Researcher: The target is bacterial ferrous iron transport protein A, or possibly one domain of it. The site is a loop with its neighbouring helices and strands, together with the start of the chain, and the binder is a nanobody.

The target sequence is: MKTLDSLKVGETTKVVSVHGEHTALRRRLLDMGLTPDTEVSITRMAPLGDPIELSLRGYSLTIRKSDASLVEVL

The starting nanobody is: DVQLVESGGGLVQPGGSLRLSCAASGFTISTYIMSWFRQAPGKEREFIGAILPGSGSTYYADSEKGRFTISRDNSKNTLYLQMNSLRPEDTAVYYCAARESGSRPRSDSYDYWGQGTLVTVSS

Predicted structure:
């Protein structure tokens, strides 16, 4: 299984699913637009690899590496 | 054939610790989402947490208060639940379960279940 936190800056992929059943975190990730079939790109990482800046649907968002580990991608 | 077998349950005093094991056969646990559930008498089955294939990232139900830790040993094909600071309300049958990645997260979407191991927390 490949997750969003495993990508490098400049890579683009598609969301397969968001894990984290029974958590408010999963709801928030979905609400931010990390839904199945959404194209997402890694645009920036802080020096220690956390947090991660993403581009999707024409906007940017920043998430923790641990949160990105719940997002399954192609 | 696929089998999940939980062990390590028993009687423990409040404040105590237990480590539960879930030995898997017939599949490789590192390629599945492995989860722990529990069911207290008269209550619905409750999700505790899961460990993801590959990376081994874990997540826990929001109701979990940080007393339980999920881990796995791929060389032994075994899933673990470390339970600390146990309380009487933790008394339940504990189950491990496995599901494929990409499935929607629901308890009825799990492919395989163990028979459970009883944990009783009582003075």
């Amino acid at each position: 299984m490949k997750t969003l936190d495993s990508l490098k800056v400049g890579e683009t992929t598609k969301v397969v699913s968001v894990h984290g059943e029974h958590t408010a975190l999963r709801r928030r990730l979905l609400d931010m637009g990390l839904t199945p079939d959404t194209e997402v790109s890694i645009t920036r990482m802080a020096p220690l690899g956390d947090p991660i800046e993403l581009s999707l649907r024409g906007y940017s968002l920043t998430i923790r590496k641990s949160d990105a580990s719940l997002v399954e991608v192609l | 054939d696929v089998q999940l077998v939980e062990s390590g349950g028993g009687l423990v005093q409040p404040g105590g610790s237990l480590r539960l094991s879930c030995a898997a056969s017939g599949f490789t646990i590192s390629t599945y989402i492995m989860s722990w559930f529990r069911q207290a008498p008269g209550k619905e089955r409750e999700f505790i947490g899961a460990i993801l294939p590959g990376s081994g990232s874990t997540y826990y139900a929001d109701s979990e208060k940080g007393r339980f830790t999920i881990s796995r040993d791929n060389s032994k094909n075994t899933l673990y639940l470390q339970m600390n600071s146990l309380r009487p309300e933790d008394t339940a049958v504990y189950y491990c379960a496995a599901r494929e990645s990409g499935s929607r997260p629901r308890s009825d979407s799990y492919d395989y279940w163990g028979q459970g191991t009883l944990v009783t927390v009582s003075s």

How do the two meet?

Modeller: Every structure and outcome here is computed, so gains and losses come from a prediction of the interface and not from an experiment. Numbering runs sequentially along each chain, with no antibody scheme.

The target loop runs from His19 to Thr23. Its Glu21 forms a salt bridge with binder Arg99 and hydrogen bonds with binder Tyr59 and Tyr110. From the nanobody framework, Phe47 rests against target Glu21 and His22, while Asp62 meets the stretch from His22 to Ala24. Binder Leu52, Pro53 and Ser101 gather around target Met1. Each variant is compared with the working design, meaning the best one so far.

Researcher: What does G102K do in CDR3?

Modeller: It gives a predicted loss. Binder Gly102 makes a backbone hydrogen bond to target Glu72, and with lysine there the nanobody has no reliable placement. A positive side chain near a glutamate sounds attractive, but the loop may need glycine's small size or backbone freedom.

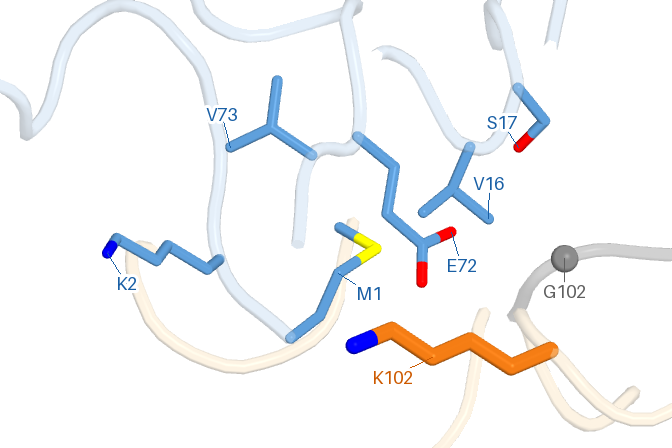
G102K is laid onto the earlier pose near target Met1, Ser17 and Glu72, with the old side chain gray, the new one orange and target residues blue. Throughout, dashed lines are the polar contacts of just the one model drawn; the description keeps to bonds found in a majority of the models.

Researcher: And G102N at the same position?

Modeller: The prediction is about level, so glycine stays. Asn102 only grazes target Glu72. Binder Leu52 and Ser101 also lose their packing against target Met1, and binder Asp62 loses its backbone hydrogen bond to target His22. The contacts don't explain why this costs so little.

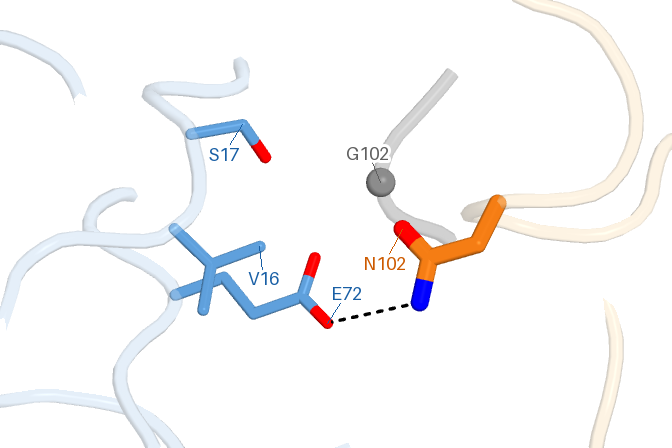
G102N is shown with target Val16, Ser17 and Glu72.

Researcher: How does S101N fare, one residue earlier?

Modeller: That is a large predicted loss. Binder Ser101 lies against target Met1, whereas the asparagine variant has no dependable pose. Its amide may suit the local loop geometry poorly, though that is only an inference.

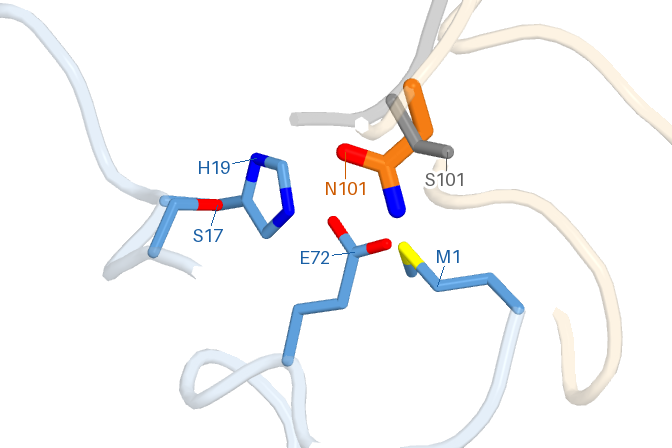
S101N is overlaid on the earlier pose beside target Met1, Ser17, His19 and Glu72.

Researcher: What about P105R, further along CDR3?

Modeller: It makes no appreciable predicted difference and isn't kept. Binder Pro105 rests on target Arg26, while the arginine replacing it finds no lasting partner. That suggests the proline contact is dispensable in this design.

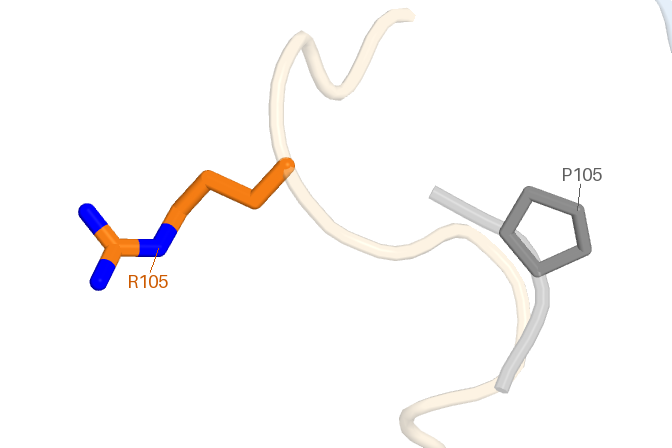
P105R is shown with the old binder laid onto the new pose and no target residue close enough to draw.

Researcher: Suppose two replacements come together, S101D+P105V.

Modeller: A large predicted loss follows. The original residues touch target Met1 and Arg26 respectively, and the variant can't be placed with confidence. Aspartate might be repelled by nearby target Glu72, but neither replacement is tested alone, so the blame can't be assigned.

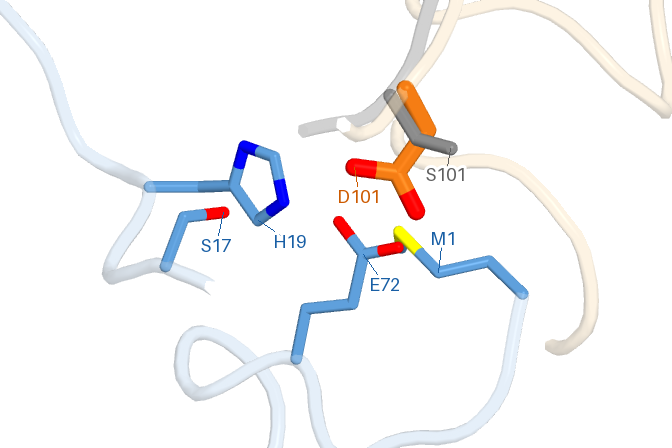
S101D is laid onto the earlier pose among target Met1, Ser17, His19 and Glu72.

Researcher: What happens with I33L in CDR1?

Modeller: The result is a predicted loss. Binder Ile33 only brushes target His19, yet leucine leaves the pose uncertain. So faint a contact explains little. Perhaps isoleucine's branching close to the backbone helps support the neighbouring binder loops.

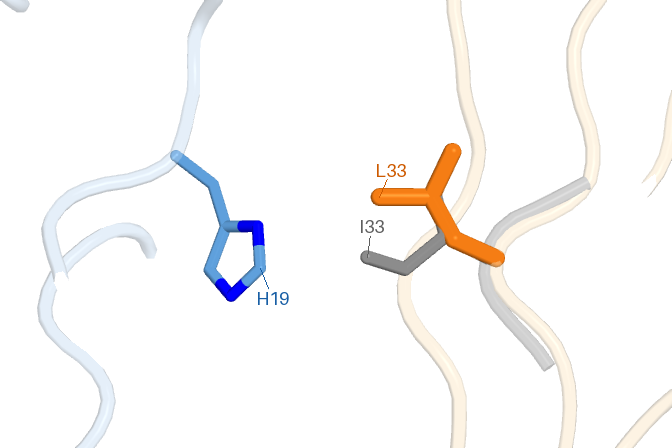
I33L appears beside target His19.

Researcher: And L52F in CDR2?

Modeller: Here the predicted loss is large. Binder Leu52 fits among target Met1, His19 and Leu70, and no convincing arrangement emerges with phenylalanine. Both are hydrophobic, so the likely trouble is shape: a broad, rigid ring may not fit where leucine does.

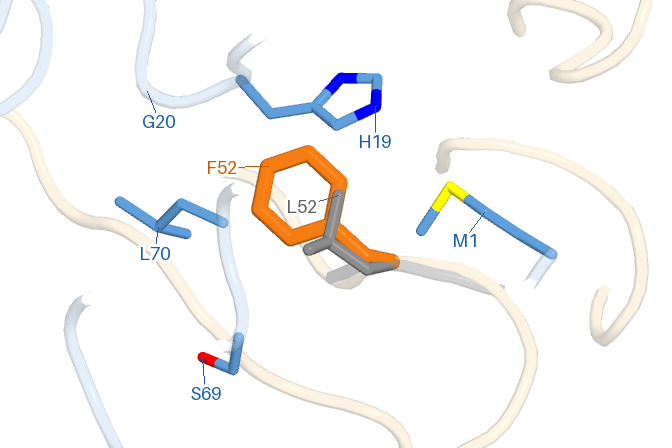
L52F is superimposed on the earlier pose with target Met1, His19 and Leu70.

Researcher: How does I33P+P105H compare?

Modeller: It comes out as a large predicted loss. The working design has a light touch on target His19 from Ile33 and packing on target Arg26 from Pro105, while the variant has no trustworthy pose. Proline at binder position 33 removes a backbone hydrogen bond donor and could distort the end of CDR1, but the histidine may contribute too.

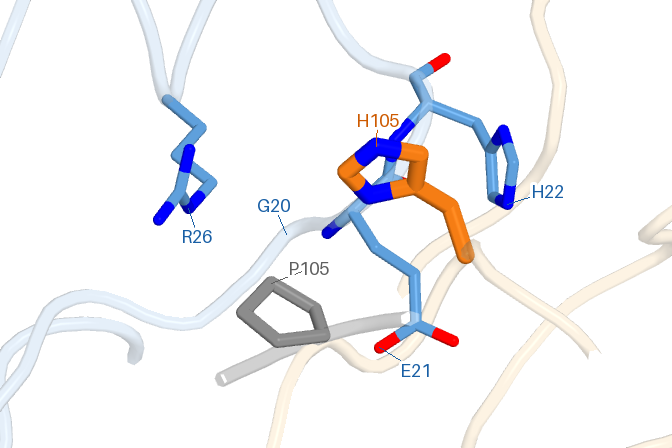
P105H is laid onto the earlier pose near target Glu21, His22 and Arg26.

Researcher: What does R106Y do in CDR3?

Modeller: It brings a predicted gain and becomes the working design. Binder Arg106 has no steady partner, whereas Tyr106 lies against target Pro36. Aromatic rings pair well with proline rings, which plausibly helps here. Binder Pro105 also reaches Pro36, and binder Asp108 comes against target Glu21, although that puts two negative charges close together.

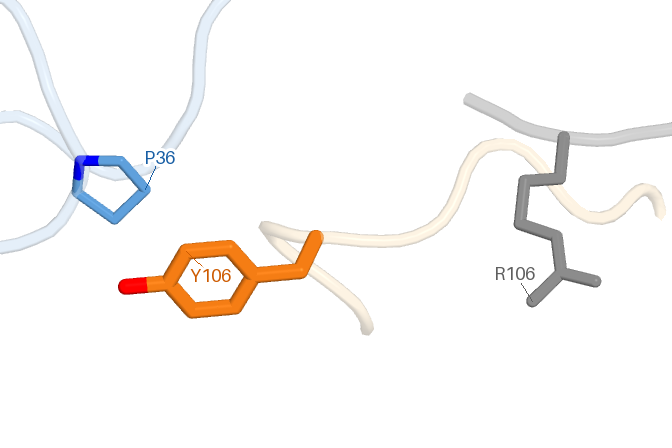
R106Y is shown by target Pro36, with the old binder laid onto the new pose.

Researcher: With Tyr106 in place, what comes of R99K?

Modeller: A predicted loss, so arginine stays. Binder Arg99 in CDR3 forms a salt bridge with target Glu21, which lysine scarcely reaches. Binder Pro105 also leaves target Pro36, and binder Asp108 loses both its packing on Glu21 and a salt bridge it has with target Arg26. Positive charge alone seems insufficient, and arginine's reach and broad hydrogen bonding head probably matter.

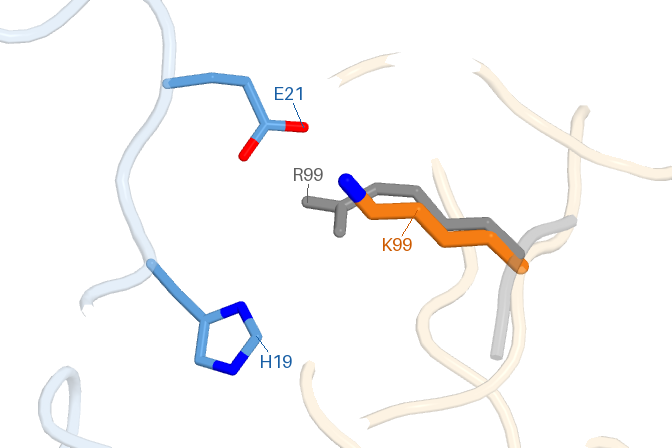
R99K is shown with target His19 and Glu21.

Researcher: And the pair S101A+P105E?

Modeller: Together they produce a predicted loss. Binder position 101 goes from packing on target Met1 to merely skimming Met1 and Glu72, and position 105 gives up target Pro36 without finding another partner. Binder Asp108 again loses its Glu21 packing and Arg26 salt bridge. A new salt bridge between binder Arg104 and target Asp37 apparently fails to compensate, and the effects of the two replacements can't be separated.

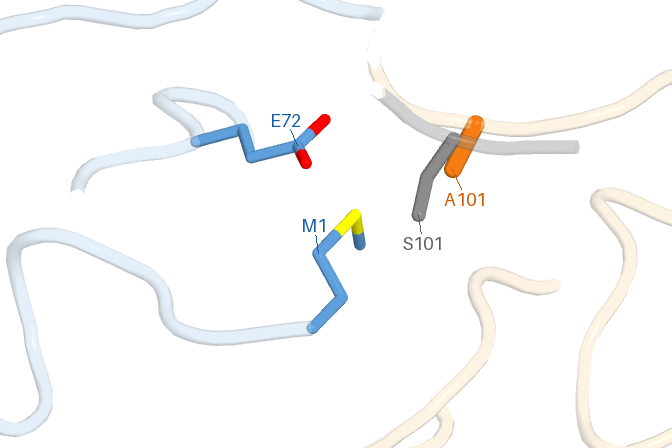
S101A appears with target Met1 and Glu72.

Researcher: Back in CDR2, how does S57R turn out?

Modeller: This is a predicted gain, and it is carried forward with Tyr106. In the preceding working design, binder Ser57 hardly touches target Ser69. Arginine hydrogen bonds to Ser69 and to the backbone of target Ser66, and it packs against target Leu70. Its length seems to suit this helical patch, offering a hydrocarbon stem for packing and a polar tip for hydrogen bonds.

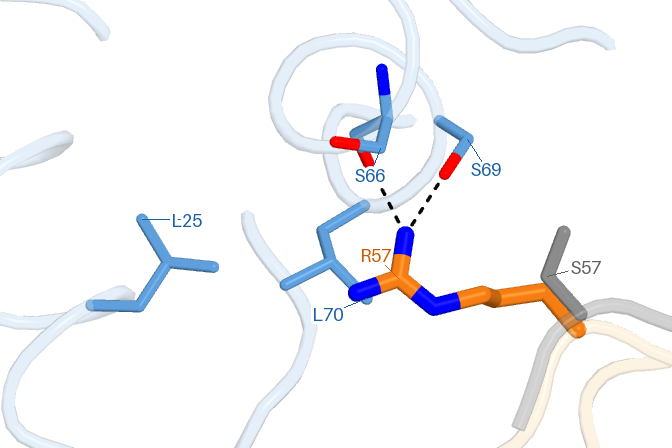
S57R is shown among target Leu25, Ser66, Ser69 and Leu70.

Researcher: What is the effect of D108S in CDR3?

Modeller: The variant shows a predicted loss. Serine keeps the packing against target Glu21 and removes the close approach of like charges, but it gives up the salt bridge from binder Asp108 to target Arg26. That attraction may be worth more than the repulsion costs, and aspartate is retained.

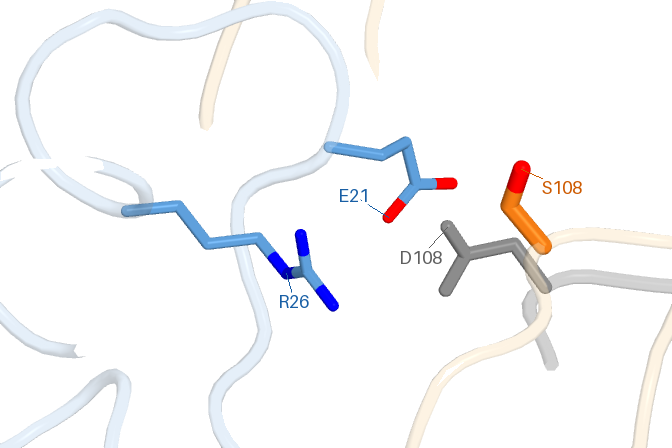
D108S is shown with target Glu21 and Arg26.

Researcher: What about S101P?

Modeller: Neither a gain nor a loss is predicted, and the working design stands. Proline packs against target Met1 as serine does, though binder Tyr110 loses its packing on target Glu21. The loop appears to tolerate a constrained backbone here and to manage without serine's hydroxyl.

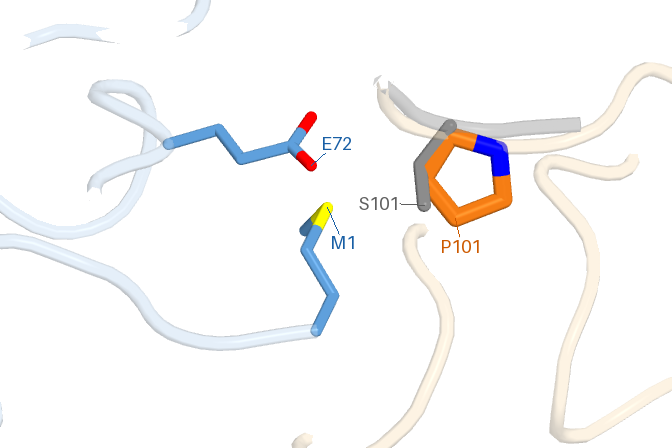
S101P appears beside target Met1 and Glu72.

Researcher: How does S101K+D111S do, with both in CDR3?

Modeller: The pair yields a predicted gain, and both join the working design. Lys101 keeps the packing on target Met1, and binder position 111 has no stable target contact before or after.

The changes lie elsewhere. Binder Ile33 now packs against target His19, binder Arg99 hydrogen bonds to that histidine, and binder Tyr59 hydrogen bonds to the backbone of target Gly20. Binder Asp108 no longer holds its charge close to target Glu21, while binder Pro105 and Tyr106 both leave target Pro36. The nanobody may be settling more closely onto the target loop, but neither replacement can take the credit alone.

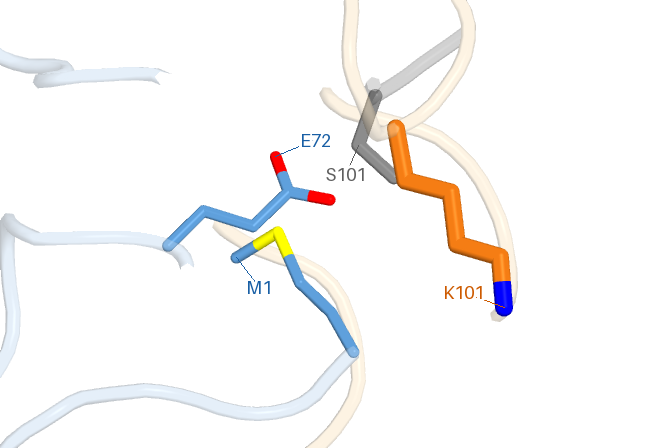
S101K is shown with target Met1 and Glu72.

Researcher: And P53S+R57S in CDR2?

Modeller: They cause a large predicted loss. Binder Pro53 rests on target Met1, and Arg57 engages target Ser66, Ser69 and Leu70. With two serines, the complex has no reliable pose. Undoing the earlier arginine gain probably contributes, but the share due to losing proline is unknown.

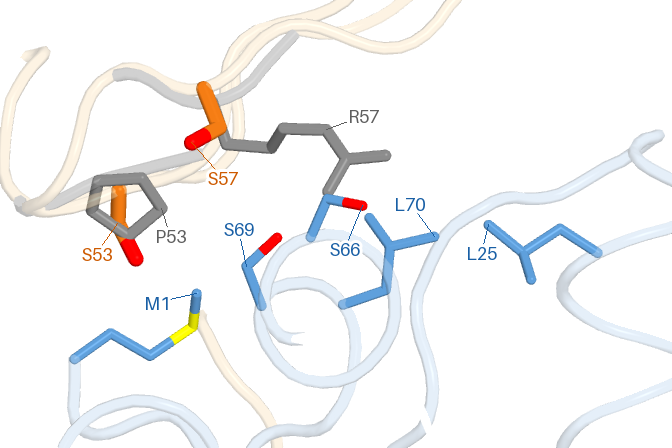
P53S+R57S is laid onto the earlier pose with target Met1, Ser66, Ser69 and Leu70.

Researcher: What does L52Y give?

Modeller: A large loss is predicted. In this working design binder Leu52 sits against target Met1 and His19, and tyrosine leaves the placement unresolved. Phenylalanine behaves the same way, which strengthens the inference that this space is unsuited to an aromatic ring.

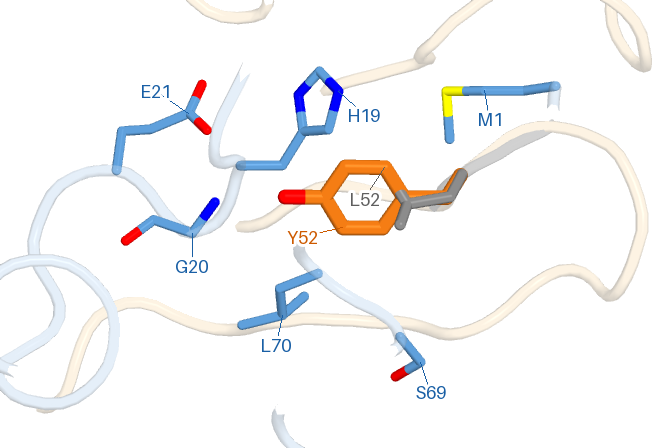
L52Y is overlaid on the earlier pose near target Met1, His19, Gly20 and Leu70.

Researcher: How about Y59W, also in CDR2?

Modeller: The prediction is essentially unchanged, so tyrosine stays. Both rings cover target His19, Gly20, Glu21 and Leu70. Tyrosine hydrogen bonds to Glu21 and the Gly20 backbone, whereas tryptophan bonds to the Glu21 backbone, and binder Arg104 picks up a contact with target Pro36. Either ring seems able to supply a broad face and a hydrogen bond donor.

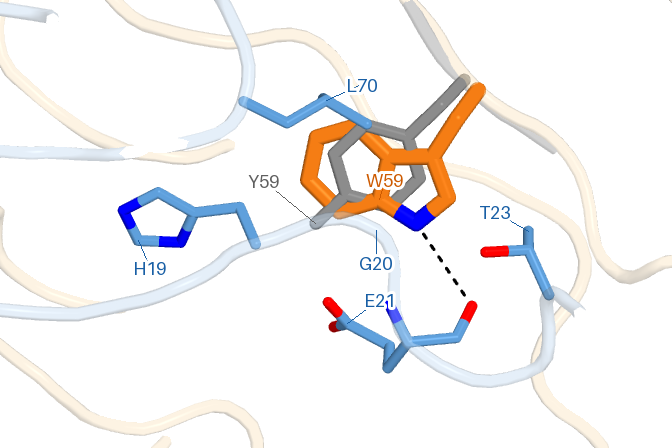
Y59W is shown with target His19, Gly20, Glu21, Thr23 and Leu70.

Researcher: Which design is best overall?

Modeller: The one carrying S57R+S101K+R106Y+D111S. It shows a large predicted gain over the start and has a confidently modelled interface, though whether it really binds is unknown.

Its sequence is: DVQLVESGGGLVQPGGSLRLSCAASGFTISTYIMSWFRQAPGKEREFIGAILPGSGRTYYADSEKGRFTISRDNSKNTLYLQMNSLRPEDTAVYYCAAREKGSRPYSDSYSYWGQGTLVTVSS

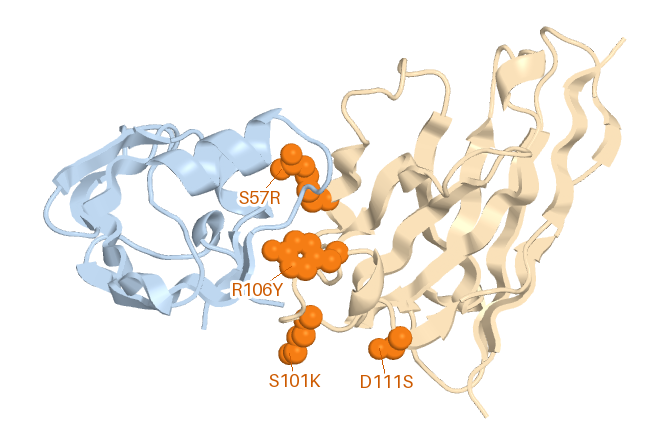
The whole final complex shows the target in pale blue and the binder in pale orange, with side chains that differ from the start as orange spheres.

Researcher: What does this target want from a binder?

Modeller: The predictions favor a close fit around target His19, Gly20 and Glu21. That means arginine at binder position 99 for the salt bridge, and an aromatic hydrogen bond donor at 59, either tyrosine or tryptophan. Binder Phe47, Asp62 and Tyr110 also hold the target loop, although no variant tests them. Beside it, the predictions favor leucine at binder position 52 and isoleucine at 33 against target His19, with binder Pro53 kept against target Met1. Arginine at 57 reaches the target helix bearing Ser66, Ser69 and Leu70.

In CDR3, they favor Lys101 and Ser111 as a pair, tyrosine at 106, and aspartate over serine at 108, though the contacts that seem to explain those last two are absent from the final interface. Binder Gly102 and Ser103 add backbone hydrogen bonds to target Glu72 and Ser17 respectively.

The predictions argue against aromatic rings at binder position 52, asparagine at 101 and lysine at 102. They also disfavor R99K and I33L, which suggests that side chain shape matters at this site even when charge or hydrophobicity is preserved.